Side-chain preferences of a minibinder directed at MqsA

A leucine sits in a loop of MqsA amid cysteines and acidic residues, a conspicuous hydrocarbon side chain in a negatively charged stretch. MqsA, the antitoxin and transcriptional regulator of a bacterial toxin-antitoxin system, is the target of the 76-residue minibinder examined here. All structures and binding outcomes are computational estimates, and none has been measured.

The target sequence is: MSKHPVMCDLCEEGTLEQKQGVNTVTYKSVRRELRADYCECDTCGVEMTLPQQSRDNKRRMVAFKKEVDGLLTGAEVKALRERLDLKQSDAAKVFGGGVVAFSKYESDDVTQSEAMDKLMRVADRFPNVYQELRVEAGLSASCAVVADNAISNDEIN

The starting binder sequence is: SNVEVRVRQEGDRLIVEISAPERPIKVPVEVVRLLYPIAVRLGEEIKAILVVLINGEPTSRKRLRVSHVGVEFQRL

Modelled complex:
């Protein structure tokens, strides 16, 4: 929490007061009220956003667009990854993407591609597909293969 | 306060002039509301230069970016 006053950039005389409101947004004909963080100057009355406020507002907008587009939201990507018992870096090895990709998907900083979204959903629903992706990424070889000298048959059976 | 707002385009940026007879400036949200519909329609940020004039004299010049998620002044 910042306790230092932030000077208004427009009038250079007032202090910014942090506020929370609601913006009504429309995307592909779907209308939603989203929380909007902003500041208001106590002297000139201008409304503006600090960089962190804009980032938080953007994350809410991205999550909403993911919902409308039928993609997993950041929270849903996180839940999926946790169901598969994967840390973020391993998820990047299994599904692709760069080292920080899943951090960005899960925070709603970035939208995953439709192709990756489908891959994640298929791996979540079909254990044999997921197991194959783990083997290709080098993860299951240290756990399952040592146990019986074979690829796990439980996902197939 | 009688604040006059003028907008013009220079290259890829908008120049927004806010004129007031004296300080303090009481600028309503019209500056944001002038640019916000344009930013939404274009689907990208609008970059602008804000110039404040007091009694006809330029007193400050600031960069700003307007988008559907906020209005930010550029901090150097």
């Amino acid at each position: 929490m910042s306790k230092h006053p932030v000077m208004c950039d427009l009038c250079e005389e007032g202090t910014l007061e942090q506020k929370q409101g609601v913006n009504t947004v429309t995307y592909k004909s779907v209308r939603r009220e989203l929380r909007a963080d902003y500041c208001e100057c106590d002297t000139c009355g201008v409304e503006m956003t600090l960089p962190q406020q804009s980032r938080d507002n953007k994350r809410r907008m991205v999550a909403f667009k993911k919902e409308v587009d039928g993609l997993l939201t950041g929270a849903e990507v996180k839940a999926l990854r946790e169901r598969l018992d994967l840390k973020q870096s391993d998820a990047a090895k299994v599904f692709g993407g760069g080292v920080v990709a899943f951090s960005k998907y899960e925070s709603d900083d970035v939208t995953q591609s439709e192709a990756m979204d489908k891959l994640m959903r298929v791996a979540d629903r079909f254990p044999n597909v997921y197991q194959e992706l783990r083997v290709e990424a080098g993860l299951s070889a240290s756990c399952a293969v040592v146990a019986d000298n074979a690829i796990s048959n439980d996902e197939i059976n | 306060s009688n604040v006059e707002v003028r907008v013009r385009q220079e290259g890829d940026r908008l120049i927004v002039e806010i004129s007031a007879p004296e300080r303090p400036i009481k600028v309503p949200v019209e500056v944001v509301r002038l640019l916000y519909p344009i930013a939404v329609r274009l689907g990208e940020e609008i970059k602008a230069i804000l110039v404040v004039l007091i009694n006809g004299e330029p007193t400050s010049r600031k960069r700003l970016r307007v988008s559907h998620v906020g209005v930010e002044f550029q901090r150097l």

On the target, the site comprises the loop from D9 to E13, which holds that leucine, L10, along with the segment from C44 to T49 and a helical face bearing S54, N57, K58 and M61. Each mutant makes a single replacement in the best design so far and is compared with that design.

The first mutant, V52->S, alters a valine in the binder's third strand that only grazes target L10. The modeled complex suggests that the replacement loosens binding, and the starting design is retained. The mutant cannot be placed reliably on the target, so its contacts are unknown. A small polar serine may support the strand and its hydrophobic surroundings less well than valine.

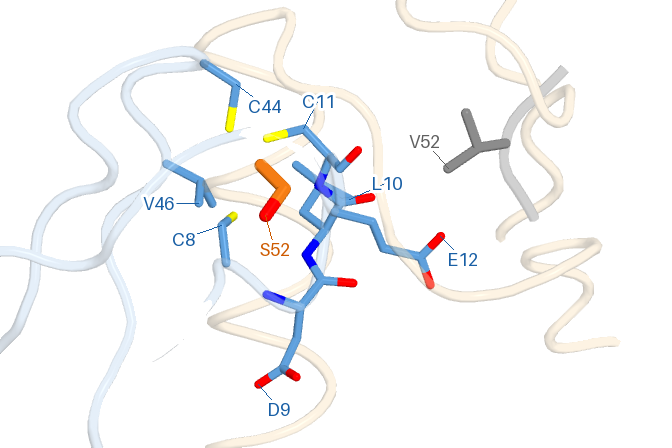
V52->S is laid onto the earlier design's pose near target L10, with the old side chain in gray, the new one in orange and target residues in blue. These views use one predicted model apiece and draw its polar contacts as dashes; a bond that most other predictions lack is treated as absent in the text.

In V69->Y, the original loop valine rests against target N57 and K58 and hydrogen bonds to N57 through its backbone. Swapped into the starting design, tyrosine is predicted to boost binding, and this mutant becomes the best design so far. Y69 keeps those contacts and extends to target S54 and M61, while binder H68 leaves M61. Elsewhere, binder R23 gains a salt bridge to target E12, and binder I25 meets target C11. The gain plausibly comes from a broad ring covering more of the helical face.

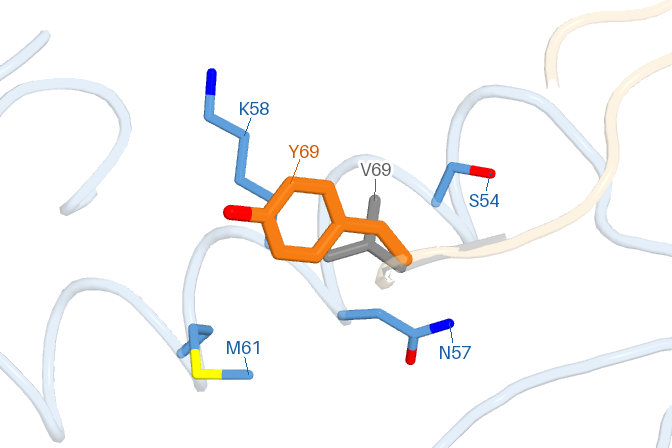
V69->Y is shown with target S54, N57, K58 and M61.

F73->I concerns a phenylalanine in the binder's fifth strand that lies against target D9 and M48. Were the binder to take on isoleucine here, the expected result would be a large improvement in binding, and the replacement is carried forward with Y69. I73 touches the same residues, and the salt bridge from binder R23 to target E12 is lost, so the contacts do not explain the gain. A compact, beta-branched side chain may suit both the strand and the available space better.

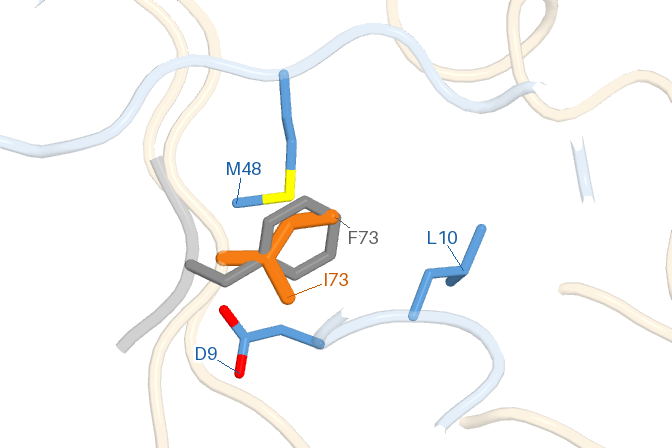
F73->I is shown with target D9, L10 and M48.

Y69->Q exchanges the binder tyrosine that spans target S54, N57, K58 and M61 for a flexible amide. With this replacement, predicted binding goes down, and tyrosine stays. Q69 preserves the backbone hydrogen bond to N57 and the contacts with S54 and K58, but no longer lies against N57 or M61. The reduced coverage of the helix is the likely cost.

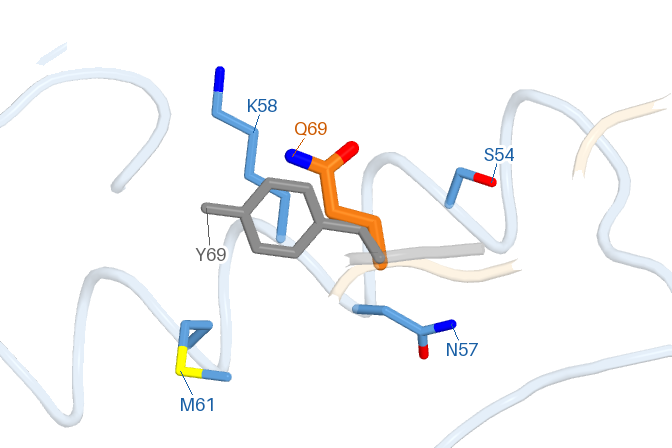
Y69->Q appears beside target S54, N57, K58 and M61.

G70->P replaces a glycine in the binder's fifth strand that makes only glancing contact with target T49 and S54. The models indicate that it probably impairs binding severely, and it is set aside. No dependable arrangement of the complex emerges. Proline restricts the backbone and lacks an amide hydrogen, so it may distort the strand just where the neighboring binder V71 pairs with target T49.

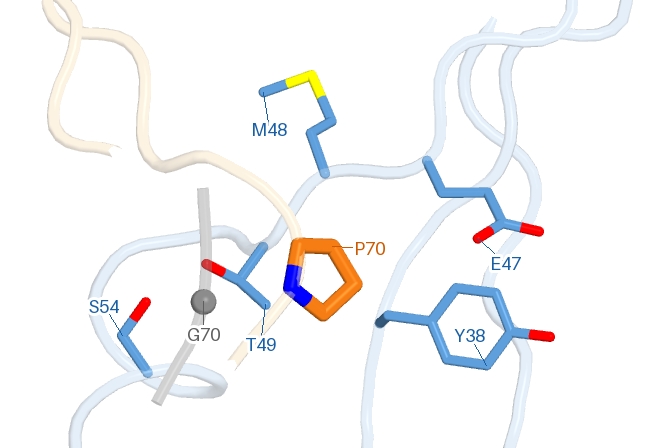
G70->P is shown among target Y38, E47, M48, T49 and S54.

Y69->R puts a long, positively charged side chain in place of the ring lying along the target helix from S54 to M61. On the computed evidence it counts as a loss for binding, and Y69 is again kept. Like glutamine, arginine retains the backbone hydrogen bond but gives up packing against target N57 and M61, and its charge may be unwelcome beside target K58. New contacts from binder Y36, H68 and V71 to target N23, M61 and M48, respectively, apparently do not compensate.

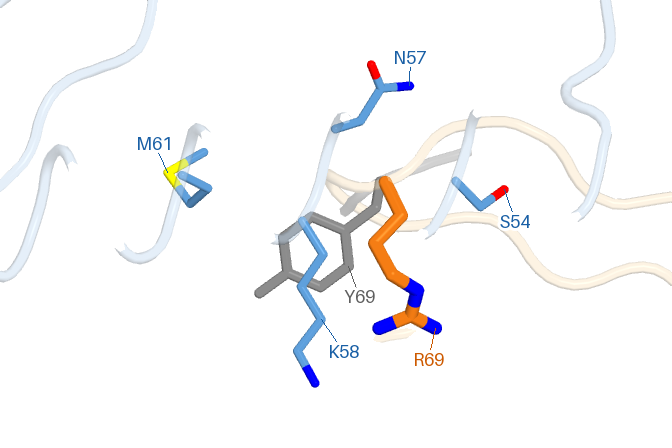
Y69->R is drawn with target S54, N57, K58 and M61.

V71->P changes the fifth-strand valine whose backbone hydrogen bonds to that of target T49. The modeled complex suggests much looser binding, so valine remains. P71 still shows the hydrogen bonding to T49 and even adds contact with target M48, which leaves the loss unexplained by contacts alone. Strain from forcing proline into a strand is a reasonable inference.

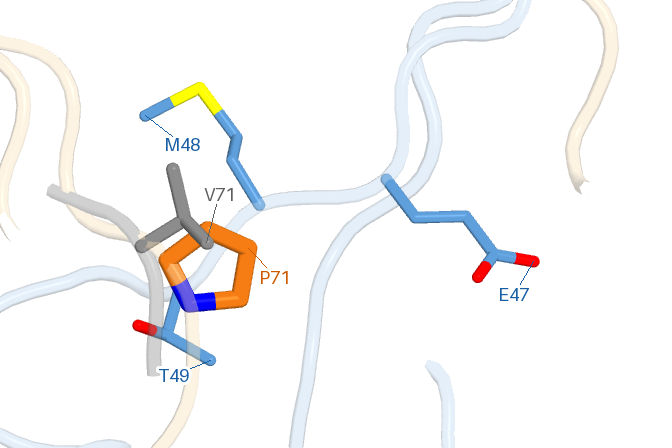
V71->P is shown with target E47, M48 and T49.

I73->K introduces a positive charge where the binder's isoleucine meets target D9 and M48. Swapped into the best design so far, lysine is predicted to impair binding greatly, and it is not kept. K73 touches D9 without forming a salt bridge and loses M48, while binder E72 loses its hydrogen bond to target S54. Despite the nearby acid, this position seems to need nonpolar packing more than a complementary charge.

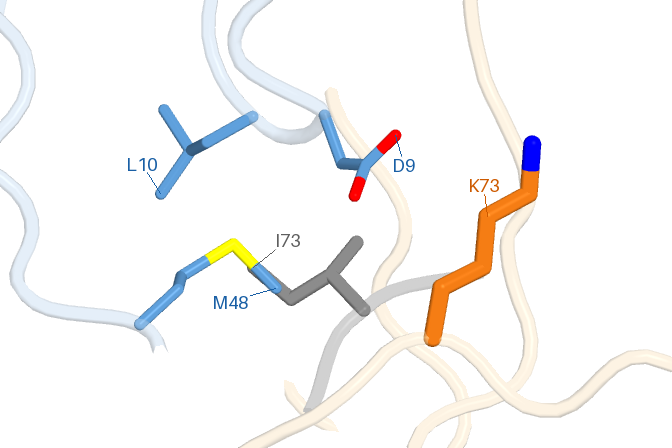
I73->K appears beside target D9, L10 and M48.

R23->K alters a binder loop arginine that lies against target E13, forms a salt bridge with it and hydrogen bonds to the backbone of target C11. Were the binder to take on lysine, the expected result would be essentially no change in binding, and arginine is retained. K23 keeps the interactions with E13 but loses the bond to C11, which therefore appears to contribute little.

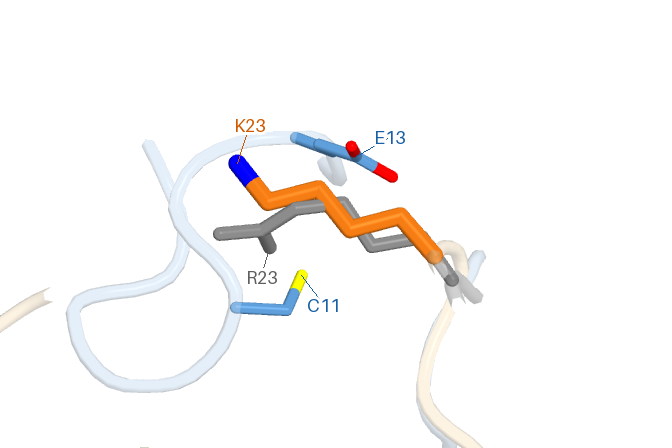
R23->K is shown with target C11 and E13.

G70->S adds a small side chain to the binder glycine that skims target T49 and S54. With serine here, predicted binding stays about where it was, and the design keeps glycine. S70 settles against S54 as binder Y69 withdraws from it. Binder H68 gains hydrogen bonding to target N23 and contact with target V25, while binder R23 loses its bond to target C11. The tolerance of serine suggests that proline's penalty arises from its particular geometry, since there is room for a small side chain.

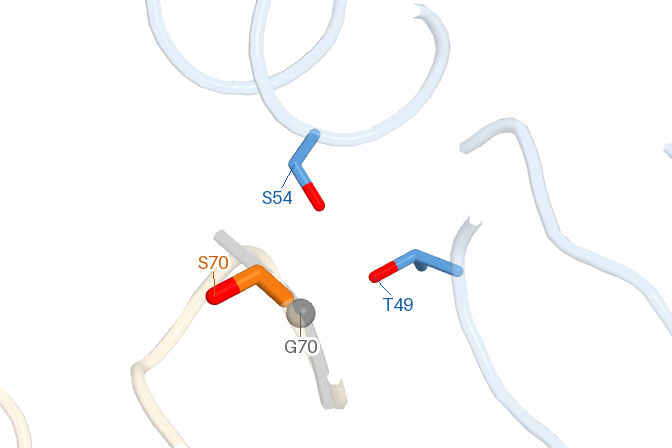
G70->S is drawn with target T49 and S54.

V71->L lengthens the side chain of the binder residue that pairs with the backbone of target T49. The prediction is best described as neutral for binding, and V71 stays. Leucine maintains the pairing and reaches target M48, without evident benefit. Taken with the proline mutant, this implies that position 71 contributes mainly through its backbone.

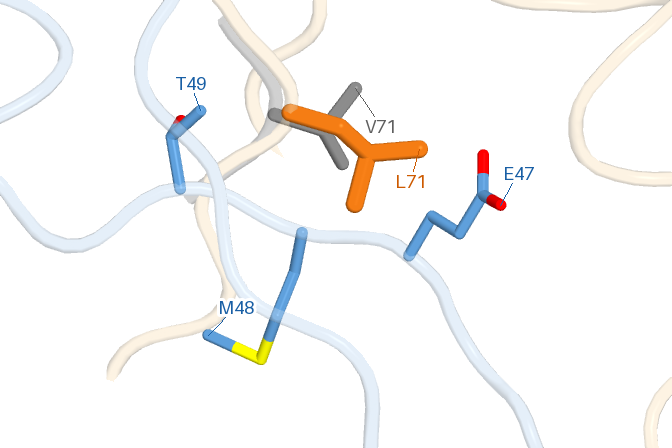
V71->L is shown with target E47, M48 and T49.

I73->E places an acid at the binder position that rests on target D9 and M48. According to the models it probably impairs binding severely, and isoleucine is retained. E73 loses M48 and brings its negative charge close to that of D9. The binder also shifts: its V29 meets target C44 and V46 and its V71 meets target M48, while its I18 and L50 leave target L10 and its R23 stops packing against target E13. Repulsion may contribute, but because lysine also fares badly, lost nonpolar contact is the likelier common cause.

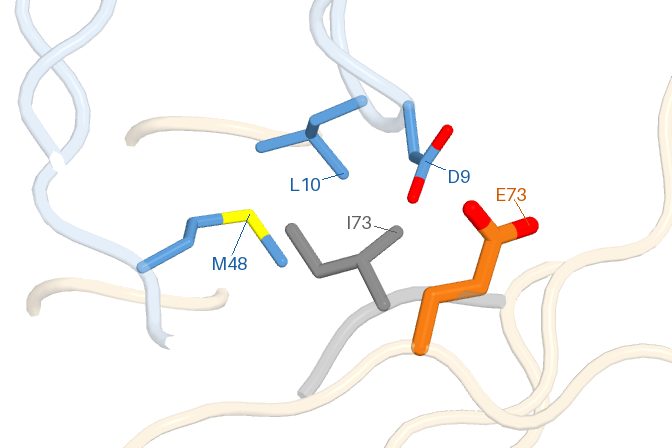
I73->E appears beside target D9, L10 and M48.

I18->V shortens an isoleucine in the binder's second strand that touches target L10. In the computed comparison it counts as neutral for binding, and it is not adopted. V18 still reaches L10, so the missing methyl group seems dispensable.

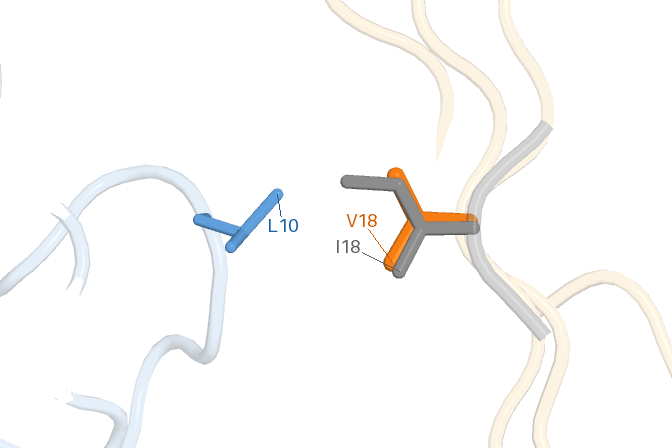
I18->V is shown with target L10.

R41->E reverses the charge of a residue in the binder's first helix that has no persistent contact with the target. The modeled complex suggests no appreciable change in binding, and R41 remains. Glutamate likewise finds no lasting partner, as would be expected of a position outside the interface.

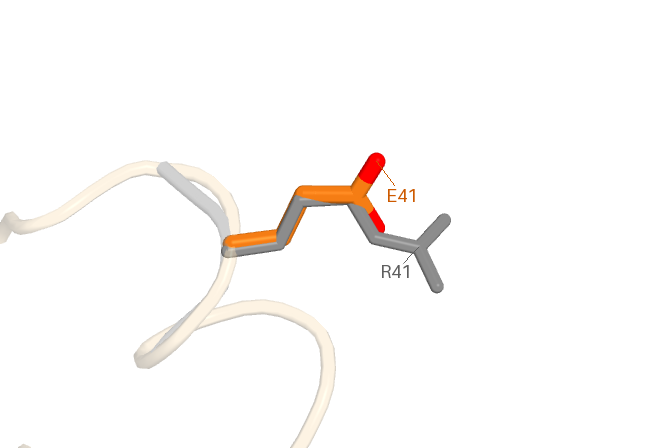
R41->E is shown with no target residue near enough to be drawn.

R23->P removes the binder arginine that engages target E13 and the backbone of target C11. Swapped into the best design so far, proline leaves predicted binding about the same, and the design is unchanged. P23 makes no consistent contact, but binder K62 now touches target D9 and binder R75 forms a salt bridge with it. Either these interactions compensate or those of R23 matter little. This loop also seems to accommodate proline far more readily than the fifth strand does.

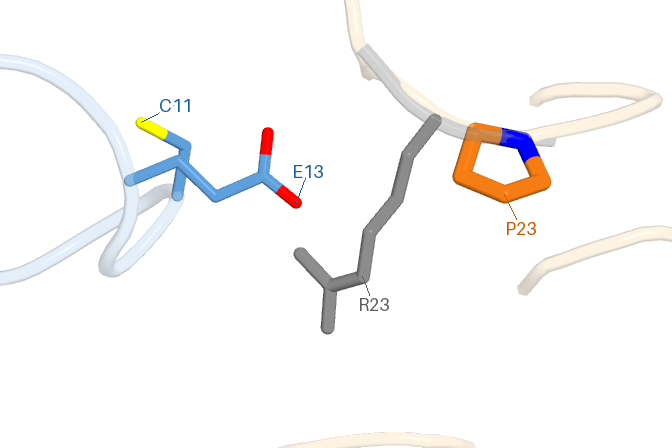
R23->P is drawn with target C11 and E13.

P28->Q replaces a proline in the binder's first helix that makes no sustained contact with the target. Were the binder to take on glutamine, the expected result would be a large improvement in binding, and Q28 joins Y69 and I73 in the best design so far. Q28 and binder V32 now lie against target L10, and binder V29 meets target C44 and V46. Meanwhile binder I18 and L50 release L10, and binder R23 no longer packs against target E13. Removing proline may let the helix settle onto this nonpolar patch, although that effect cannot be separated from the contribution of glutamine itself.

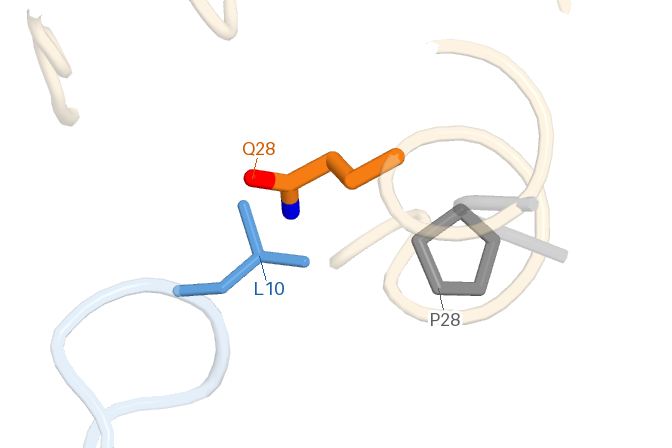
P28->Q is shown beside target L10, with the old binder laid onto the new pose.

R23->K is now made in the Q28 background, where the binder arginine still bonds to the backbone of target C11 and pairs with target E13. With lysine in its place, predicted binding holds roughly steady, and arginine is kept. K23 preserves both interactions, although binder K62 loses a hydrogen bond to the backbone of target D9. The result agrees with the earlier signs that position 23 is permissive.

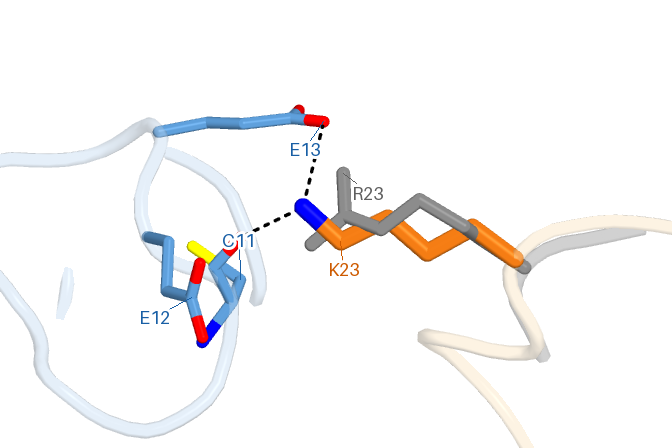
R23->K appears with target C11, E12 and E13.

V29->L enlarges a valine of the binder helix that sits against target C44 and V46. By the models, it probably makes no real difference to binding, and valine stays. L29 keeps V46 and trades C44 for target L10. Binder V32 loses contact with V46, binder R33 loses its hydrogen bond to the backbone of target G45, and binder K62 gains packing against target E12 while losing its bond to the target D9 backbone. These gains and losses may roughly cancel.

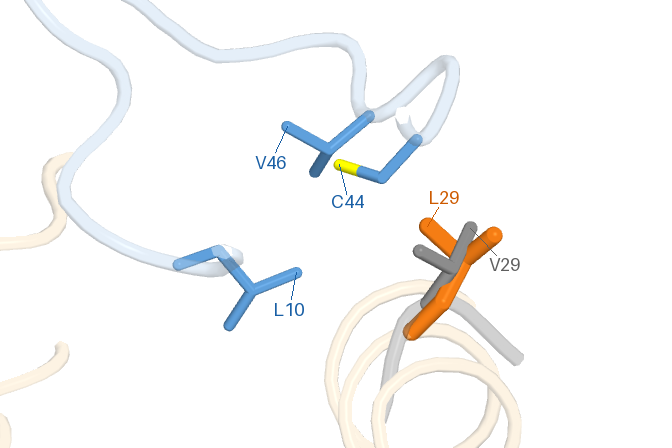
V29->L is shown with target L10, C44 and V46.

The best design overall is V69->Y + F73->I + P28->Q, which has a confidently modeled interface and is predicted to bind far better than the starting design. Its sequence is: SNVEVRVRQEGDRLIVEISAPERPIKVQVEVVRLLYPIAVRLGEEIKAILVVLINGEPTSRKRLRVSHYGVEIQRL

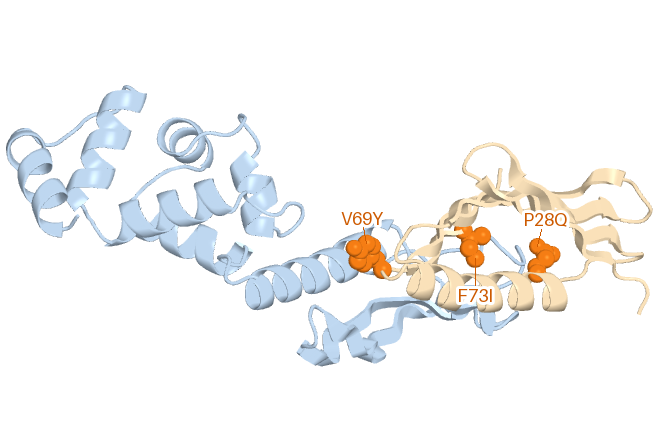
The whole final complex is shown with the target in pale blue, the binder in pale orange and the side chains that differ from the start as orange spheres.

The predictions favor a binder that covers the nonpolar parts of this site while pairing its backbone with the target's. At binder position 69 they favor tyrosine, whose ring spans target N57, K58 and M61, over valine, glutamine or arginine. At position 73 they favor a compact hydrophobic side chain against target D9, L10 and M48, with isoleucine well ahead of phenylalanine. At position 28 they favor glutamine over proline, in a helix that also brings binder V29 and V32 onto the patch formed by target L10, C44 and V46. Binder position 71 supplies the backbone pairing with target T49 and accepts valine or leucine, while position 70 accepts glycine or serine.

The models disfavor proline at binder positions 70 and 71, a charge of either sign at 73, and serine in place of V52. They are largely indifferent to the replacements tried at 18, 23, 29 and 41, even one that removes a salt bridge. Acidic as the target loop is, predicted binding appears to depend more on well-fitted packing and an undistorted strand than on matching its charge.